Fitting a minibinder to a helical face of a rubrerythrin domain

A protein surface that mixes hydrophobic and charged side chains poses a double problem: a binder must cover the greasy parts without leaving nearby charges stranded away from water. The target here, a rubrerythrin diiron-binding domain-containing protein from Desulfobacterales, presented such a surface along its helices. All structures and outcomes were computational predictions, with no experimental measurements behind them.

Target sequence: MFDLINSIKSIESVLDVAIWLEKKGREFYEKAVTSFQDDDLKSILLFLIDQEQKHEALYKELSSKITGTPAVQDALFGEYGMFIQLLVSEISESLKIEHALTRDQLIQTAIRFEKDTLLYFHEIKKLFHGDDSTVIQTICDEERNHIRLLMDARNAI

Starting design: MRSRRDKRREAEFIRLVRQALRAARNGDDNVPELLEELARYADERVSPRWARIVELLEEAYEVLRQ

Residues numbered up to 66 below belong to the binder, and all higher numbers to the target. The binder's first helix lay against the target's Leu86, Leu87 and Glu90, while its third helix reached from Glu79 across Phe83 and Leu119 to Arg144. Each variant was built from the best design so far and compared with it.

The first variant combined Asp6Glu and Asn26Asp. Asp6 had no lasting contact with the target, and Asn26 only grazed Arg112. In silico, the variant matched the starting design, which was kept. Glu6 stayed out of contact and Asp26 formed no salt bridge with Arg112, suggesting that both were too peripheral to matter much.

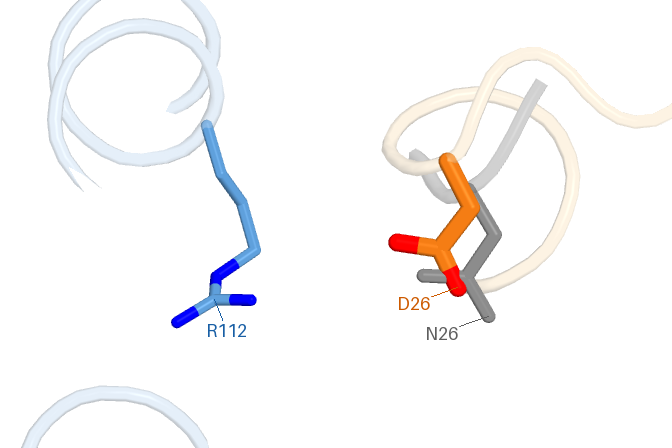
Asn26Asp near the target's Arg112, with the old side chain in gray, the new one in orange and target residues in blue. Throughout, dashed lines are the polar contacts of just the one model drawn; the discussion ignores those that don't recur across predictions.

Ser3Thr and Arg52Ala came next. Ser3 lay in a loop clear of the target, whereas Arg52 rested against Glu79. Performance in silico was essentially unchanged, and neither substitution was retained. Thr3 found no partner and Ala52 hardly reached Glu79, so the long arginine, which had made no salt bridge, appeared dispensable.

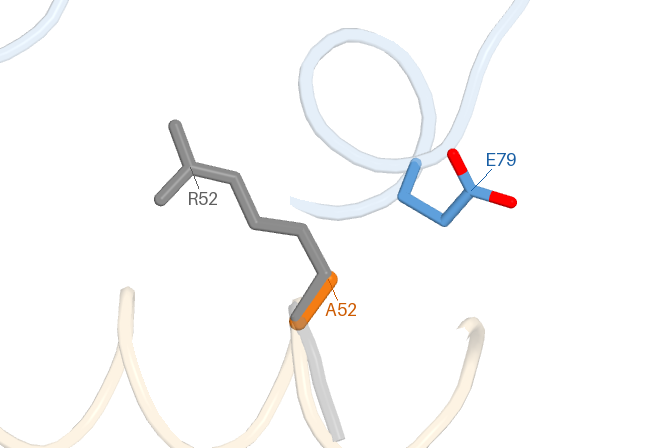
Arg52Ala beside the target's Glu79.

Another variant carried Val17Ala, Leu56Ile and Leu64Tyr. Val17 had brushed Leu86, Leu56 lay on Tyr80 and Phe83, and Leu64 met Lys115 and Leu119. It came out level with the starting design in silico and was set aside. Tyr64 added hydrogen bonds to Asp116 and, through a backbone group, to Lys115. Ile56 kept Phe83 but traded Tyr80 for Glu79 and Glu123, while Ala17 still brushed Leu86. Elsewhere, Ile14 and Leu57 lost hydrophobic contacts and Arg49 its salt bridge, so gains and losses may have cancelled.

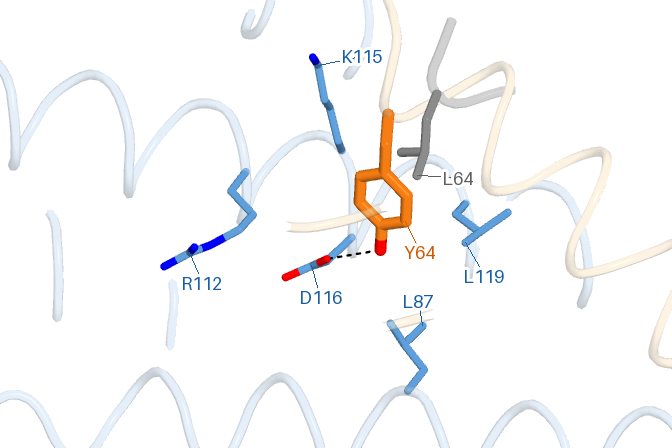
Leu64Tyr with the target's Lys115, Asp116 and Leu119.

Ile14Arg, Arg25Lys and Val63Tyr were then introduced together. Ile14 sat on Leu86; Arg25 made salt bridges to Glu90 and Asp116 and a hydrogen bond to Ser94; Val63 touched Leu118, Leu119 and His122, with a backbone hydrogen bond to Arg144. This variant outperformed the starting design in silico and became the best design so far. Arg14 spanned Met82 and Leu86, and Lys25 preserved the polar contacts while adding a backbone hydrogen bond with Lys115. Tyr63 gave up Leu119 but now packed against Arg144. The larger side chains at 14 and 63 plausibly covered more surface, although no substitution could be credited alone.

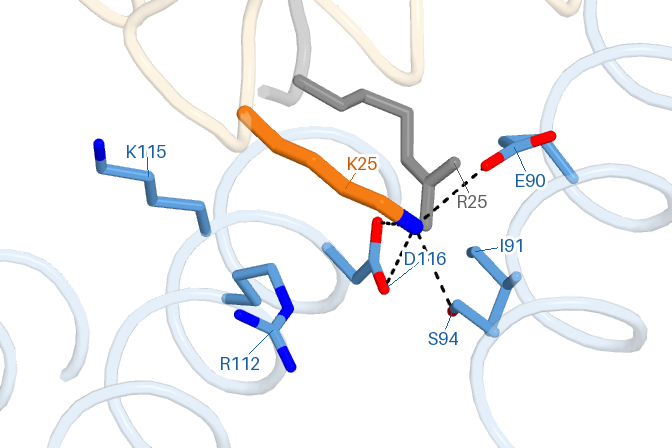
Arg25Lys among the target's Glu90, Ser94, Lys115 and Asp116.

In that design, Glu59 made a hydrogen bond to His122 and a salt bridge to Lys126, despite lying near Glu123, and Ala60 faced Phe83 and Leu119. With Glu59Ser and Ala60Leu, the binder underperformed by a wide margin in silico, and the pair was dropped. Ser59 no longer engaged the target, while Leu60 kept its neighbors and extended to Glu123. Lost polar contacts, crowding at position 60, or both could have been responsible.

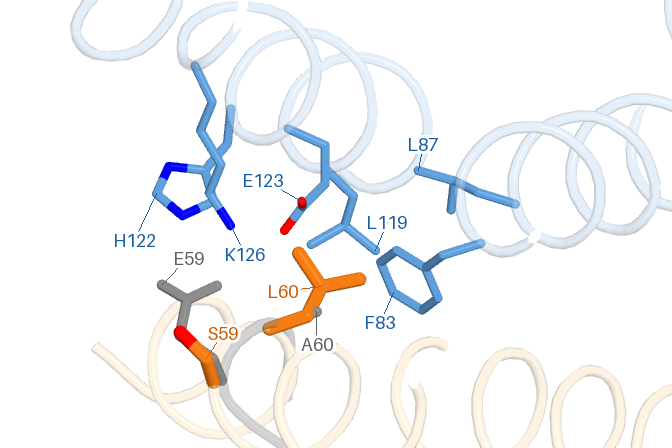
Glu59Ser and Ala60Leu facing the target's Phe83, Leu119, His122, Glu123 and Lys126.

Lys25Arg was paired with Arg52Ala, changing the lysine that bridged Glu90 and Asp116 and the arginine resting on Glu79. The result outperformed the best design so far in silico, and both substitutions were carried forward. Arg25 held both salt bridges and lay along Arg112, Lys115 and Asp116, despite the like charge of Arg112. Ala52 still touched Glu79, and Leu21 gained Phe83. Arginine's broad guanidinium group may suit the paired carboxylates, and Arg52Ala had seemed neutral earlier, but the two effects were not separated here.

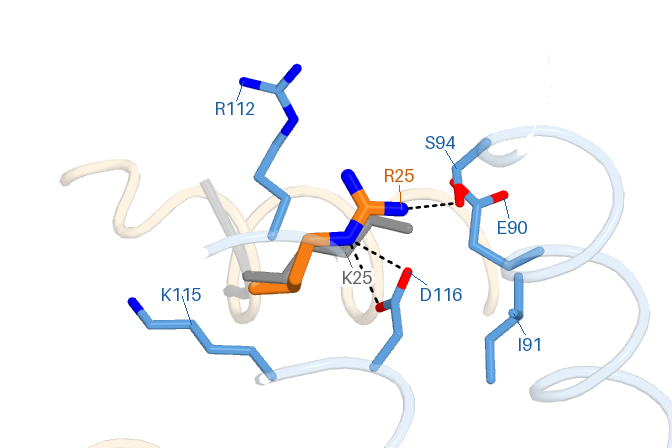
Lys25Arg with the target's Glu90, Arg112, Lys115 and Asp116.

The next substitutions were Arg14Tyr, Val17Ala and Leu56Glu. Arg14 covered Met82 and Leu86, Val17 now packed on Leu86, and Leu56 met Tyr80 and Phe83. In silico this variant underperformed heavily, and it was discarded. Tyr14 lost Leu86, which Ala17 scarcely reached. Glu56 gained a salt bridge with Lys126 but left Tyr80 and approached Glu123. A carboxylate beside both an aromatic ring and another acid was probably costly, as was uncovering Leu86.

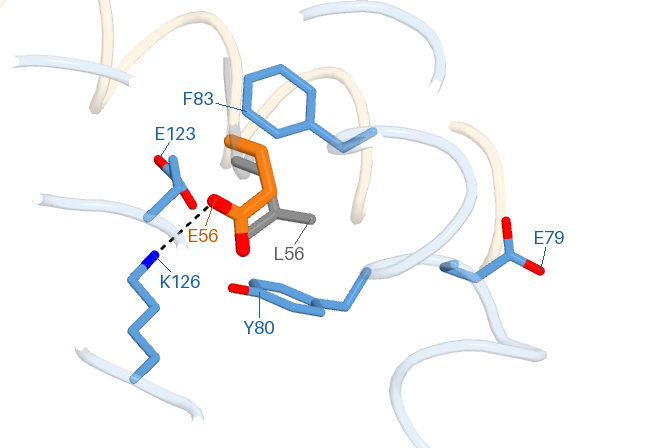
Leu56Glu near the target's Tyr80, Phe83, Glu123 and Lys126.

Arg14Met, Ala60Asn and Leu64Val altered the contacts with Met82 and Leu86, with Leu119, and with Lys115 and Leu119, respectively. The variant greatly underperformed in silico and was not kept. No reliable binding arrangement was predicted, so new contacts could not be read. One possibility was that a polar amide at 60 and a shorter side chain at 64 both suited Leu119 poorly.

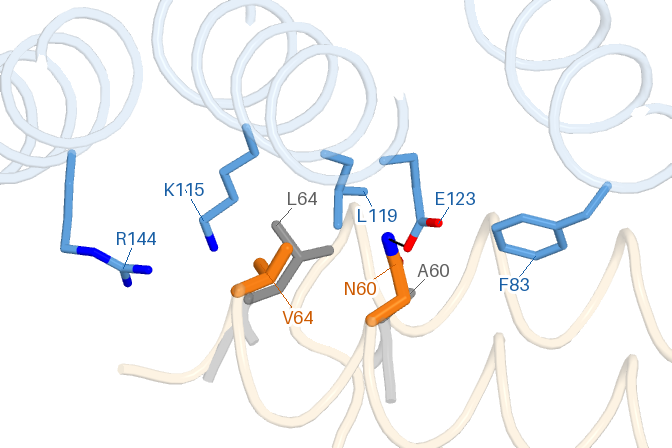
Ala60Asn and Leu64Val with the target's Phe83, Lys115 and Leu119.

Leu21 lay against Phe83 and Leu87, and Leu56 against Tyr80 and Phe83. Introducing Leu21Arg and Leu56Ala gave a binder that underperformed severely in silico and was rejected. Its placement on the target was uncertain. Putting a charge on one side of Phe83 while removing hydrophobic bulk from the other may have disrupted the middle of the interface.

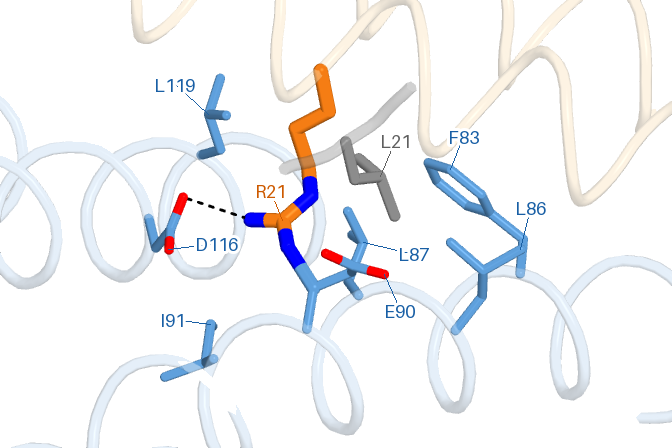
Leu21Arg near the target's Phe83, Leu86 and Leu87.

Ile53Leu, Leu57Tyr and Tyr63Trp all fell in the third helix. Ile53 touched Glu79 and Met82, Leu57 touched Phe83, and Tyr63 lay against Leu118, His122 and Arg144. This combination, too, underperformed badly in silico and was dropped. It yielded no trustworthy model of the complex. The bulkier rings or the altered branching at 53 may have fitted poorly, but no contacts were available to check.

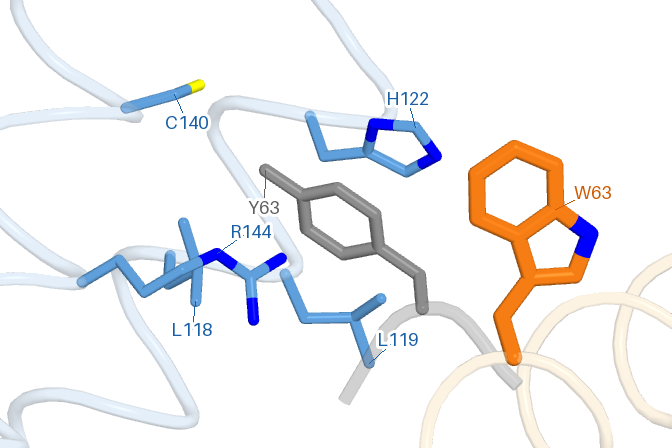
Tyr63Trp, overlaid on the earlier design's pose, with the target's Leu118, His122 and Arg144.

Glu10Tyr, Tyr63Ala and Leu64Ile changed a glancing contact with Met82, the ring against Leu118, His122 and Arg144, and the leucine on Lys115 and Leu119. The outcome in silico was a large underperformance, leaving the best design so far in place. Again the binder could not be placed with confidence. Alanine would cover much less of the target than tyrosine or the original valine, a plausible but unisolated cause.

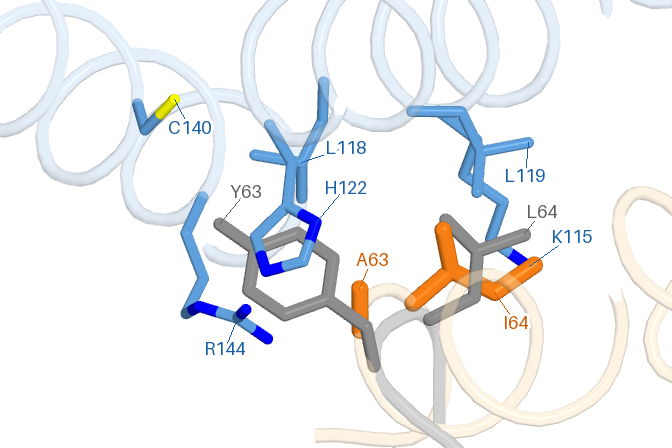
Tyr63Ala and Leu64Ile with the target's Lys115, Leu118, Leu119, His122 and Arg144.

Arg5Glu reversed a charge away from the interface, and Ile53Met replaced the residue on Glu79 and Met82. Together they underperformed sharply in silico and were not adopted. Glu5 remained out of contact and Met53 additionally reached Phe83, but Arg14, Arg18 and Arg22 lost packing against Leu86, Ser89 and Glu90, respectively. The longer methionine may have nudged the first helix out of position, though the charge reversal could also have contributed.

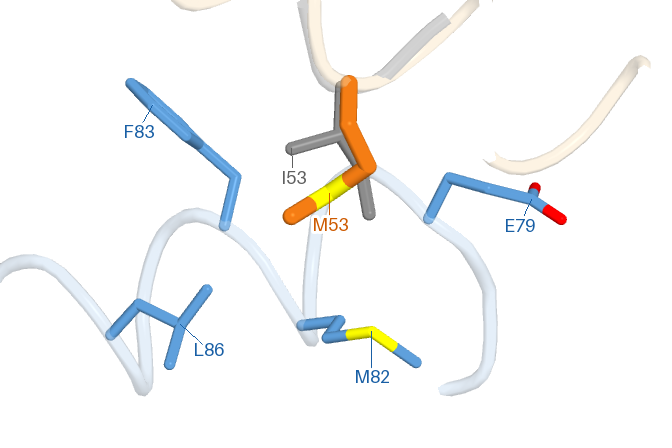
Ile53Met with the target's Glu79, Met82 and Phe83.

Arg25Gln and Ile53Lys replaced the arginine bridging Glu90 and Asp116 and the isoleucine on Glu79 and Met82. The variant underperformed by a long way in silico and was discarded. The prediction settled on no dependable complex. Neutral glutamine cannot form salt bridges, and lysine, although complementary to Glu79, may have been a poor neighbor for Met82.

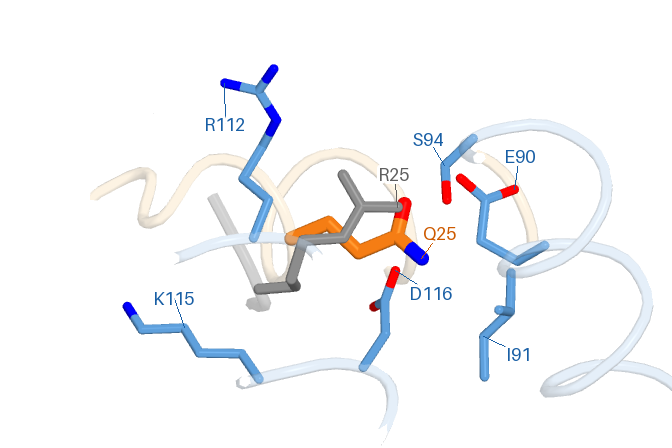
Arg25Gln, overlaid on the earlier design's pose, with the target's Glu90 and Asp116.

Val17Thr and Asn26His were tested at the valine on Leu86 and the asparagine skimming Arg112. In silico, the pair strongly underperformed and was not retained. Thr17 still met Leu86, His26 had no steady partner, and Arg18 lost its hydrogen bond to Ser89. A hydroxyl beside Leu86 may have been unfavorable, but these modest contact changes did not fully explain so large a drop.

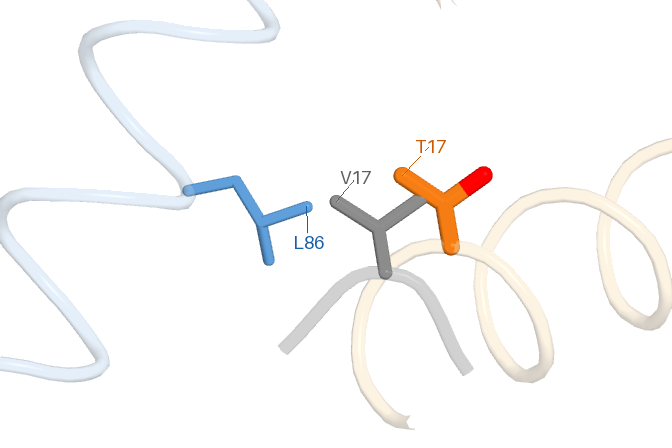
Val17Thr against the target's Leu86.

Arg18 lay along Leu86, hydrogen-bonded to Ser89 and formed a salt bridge with Glu90, while Ile53 met Glu79 and Met82. A variant with Arg18Asn and Ile53Val underperformed drastically in silico and was set aside. Val53 kept the same partners, whereas Asn18 only skimmed Leu86 and Glu90. Losing the arginine's reach and charge was the more visible explanation, although every variant altering Ile53 had also fared poorly.

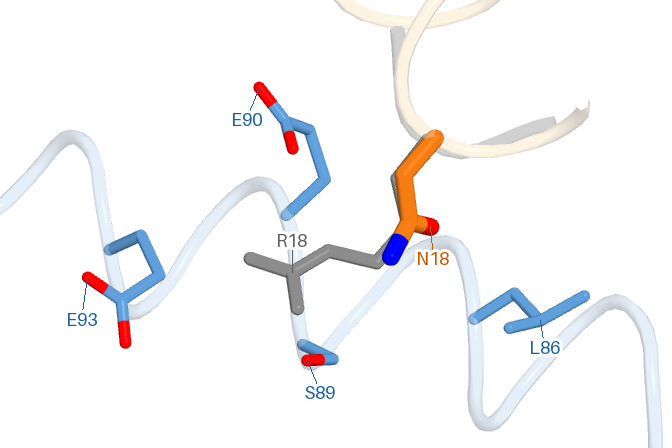
Arg18Asn with the target's Leu86, Ser89 and Glu90.

Phe13Leu, Arg49Thr and Tyr63Ile changed the residues on Met82, on Glu79, and on Leu118, His122 and Arg144, respectively. The resulting binder underperformed substantially in silico and was dropped. Thr49 gained a hydrogen bond to Glu79, but Leu13 left the target and Ile63 exchanged Arg144 for Leu119. Arg18 also lost Ser89, and Arg25 its salt bridge to Glu90. Removing both aromatic rings may have loosened the fit more widely.

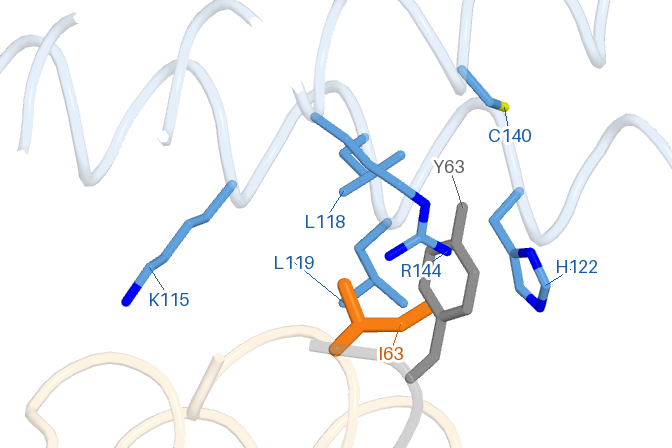
Tyr63Ile with the target's Leu118, Leu119, His122 and Arg144.

Arg22Lys and Arg25His replaced arginines that formed salt bridges with Glu90 and, for Arg25, with Asp116 too. Here the underperformance in silico was again large, and neither was kept. Lys22 touched Glu90 without a salt bridge, and His25 only packed against and hydrogen-bonded to Asp116. Histidine, shorter and mostly neutral, probably could not compensate the acidic patch as arginine or lysine had.

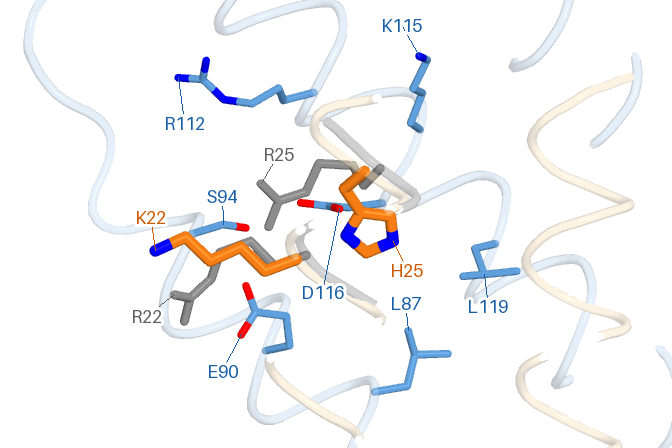
Arg22Lys and Arg25His with the target's Glu90 and Asp116.

The best design overall was therefore the one produced by Lys25Arg and Arg52Ala. With Arg25 restored, it differed from the start by Ile14Arg, Arg52Ala and Val63Tyr. It far outperformed the starting design in silico, and its interface was predicted with confidence.

Final design: MRSRRDKRREAEFRRLVRQALRAARNGDDNVPELLEELARYADERVSPRWAAIVELLEEAYEYLRQ

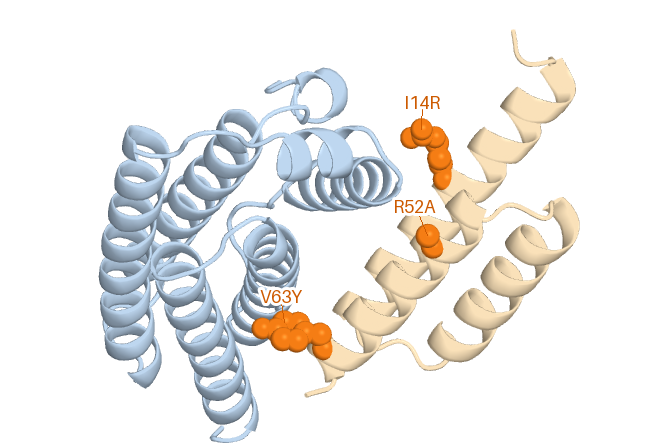
The final complex, with the target in pale blue, the binder in pale orange and side chains that differ from the start as orange spheres.

Because substitutions were always combined, the preferences at single positions remained inferences. The predictions favored a hydrophobic center, with the binder's Leu21, Ile53, Leu56 and Leu57 around the target's Met82, Phe83 and Leu87, Val17 on Leu86, and a small Ala60 beside Leu64 on Leu119. Around it they favored long, positive side chains at 18, 22 and 25 for the target's Glu90 and Asp116, and Glu59 for His122 and Lys126. Phe13 and Arg14 covered Met82, Tyr63 lay against Leu118, His122 and Arg144, and alanine sufficed at 52. They disfavored combinations that put charge into the hydrophobic center, enlarged Ala60, replaced Ile53 or Tyr63, or removed the positive charge at 18 or 25.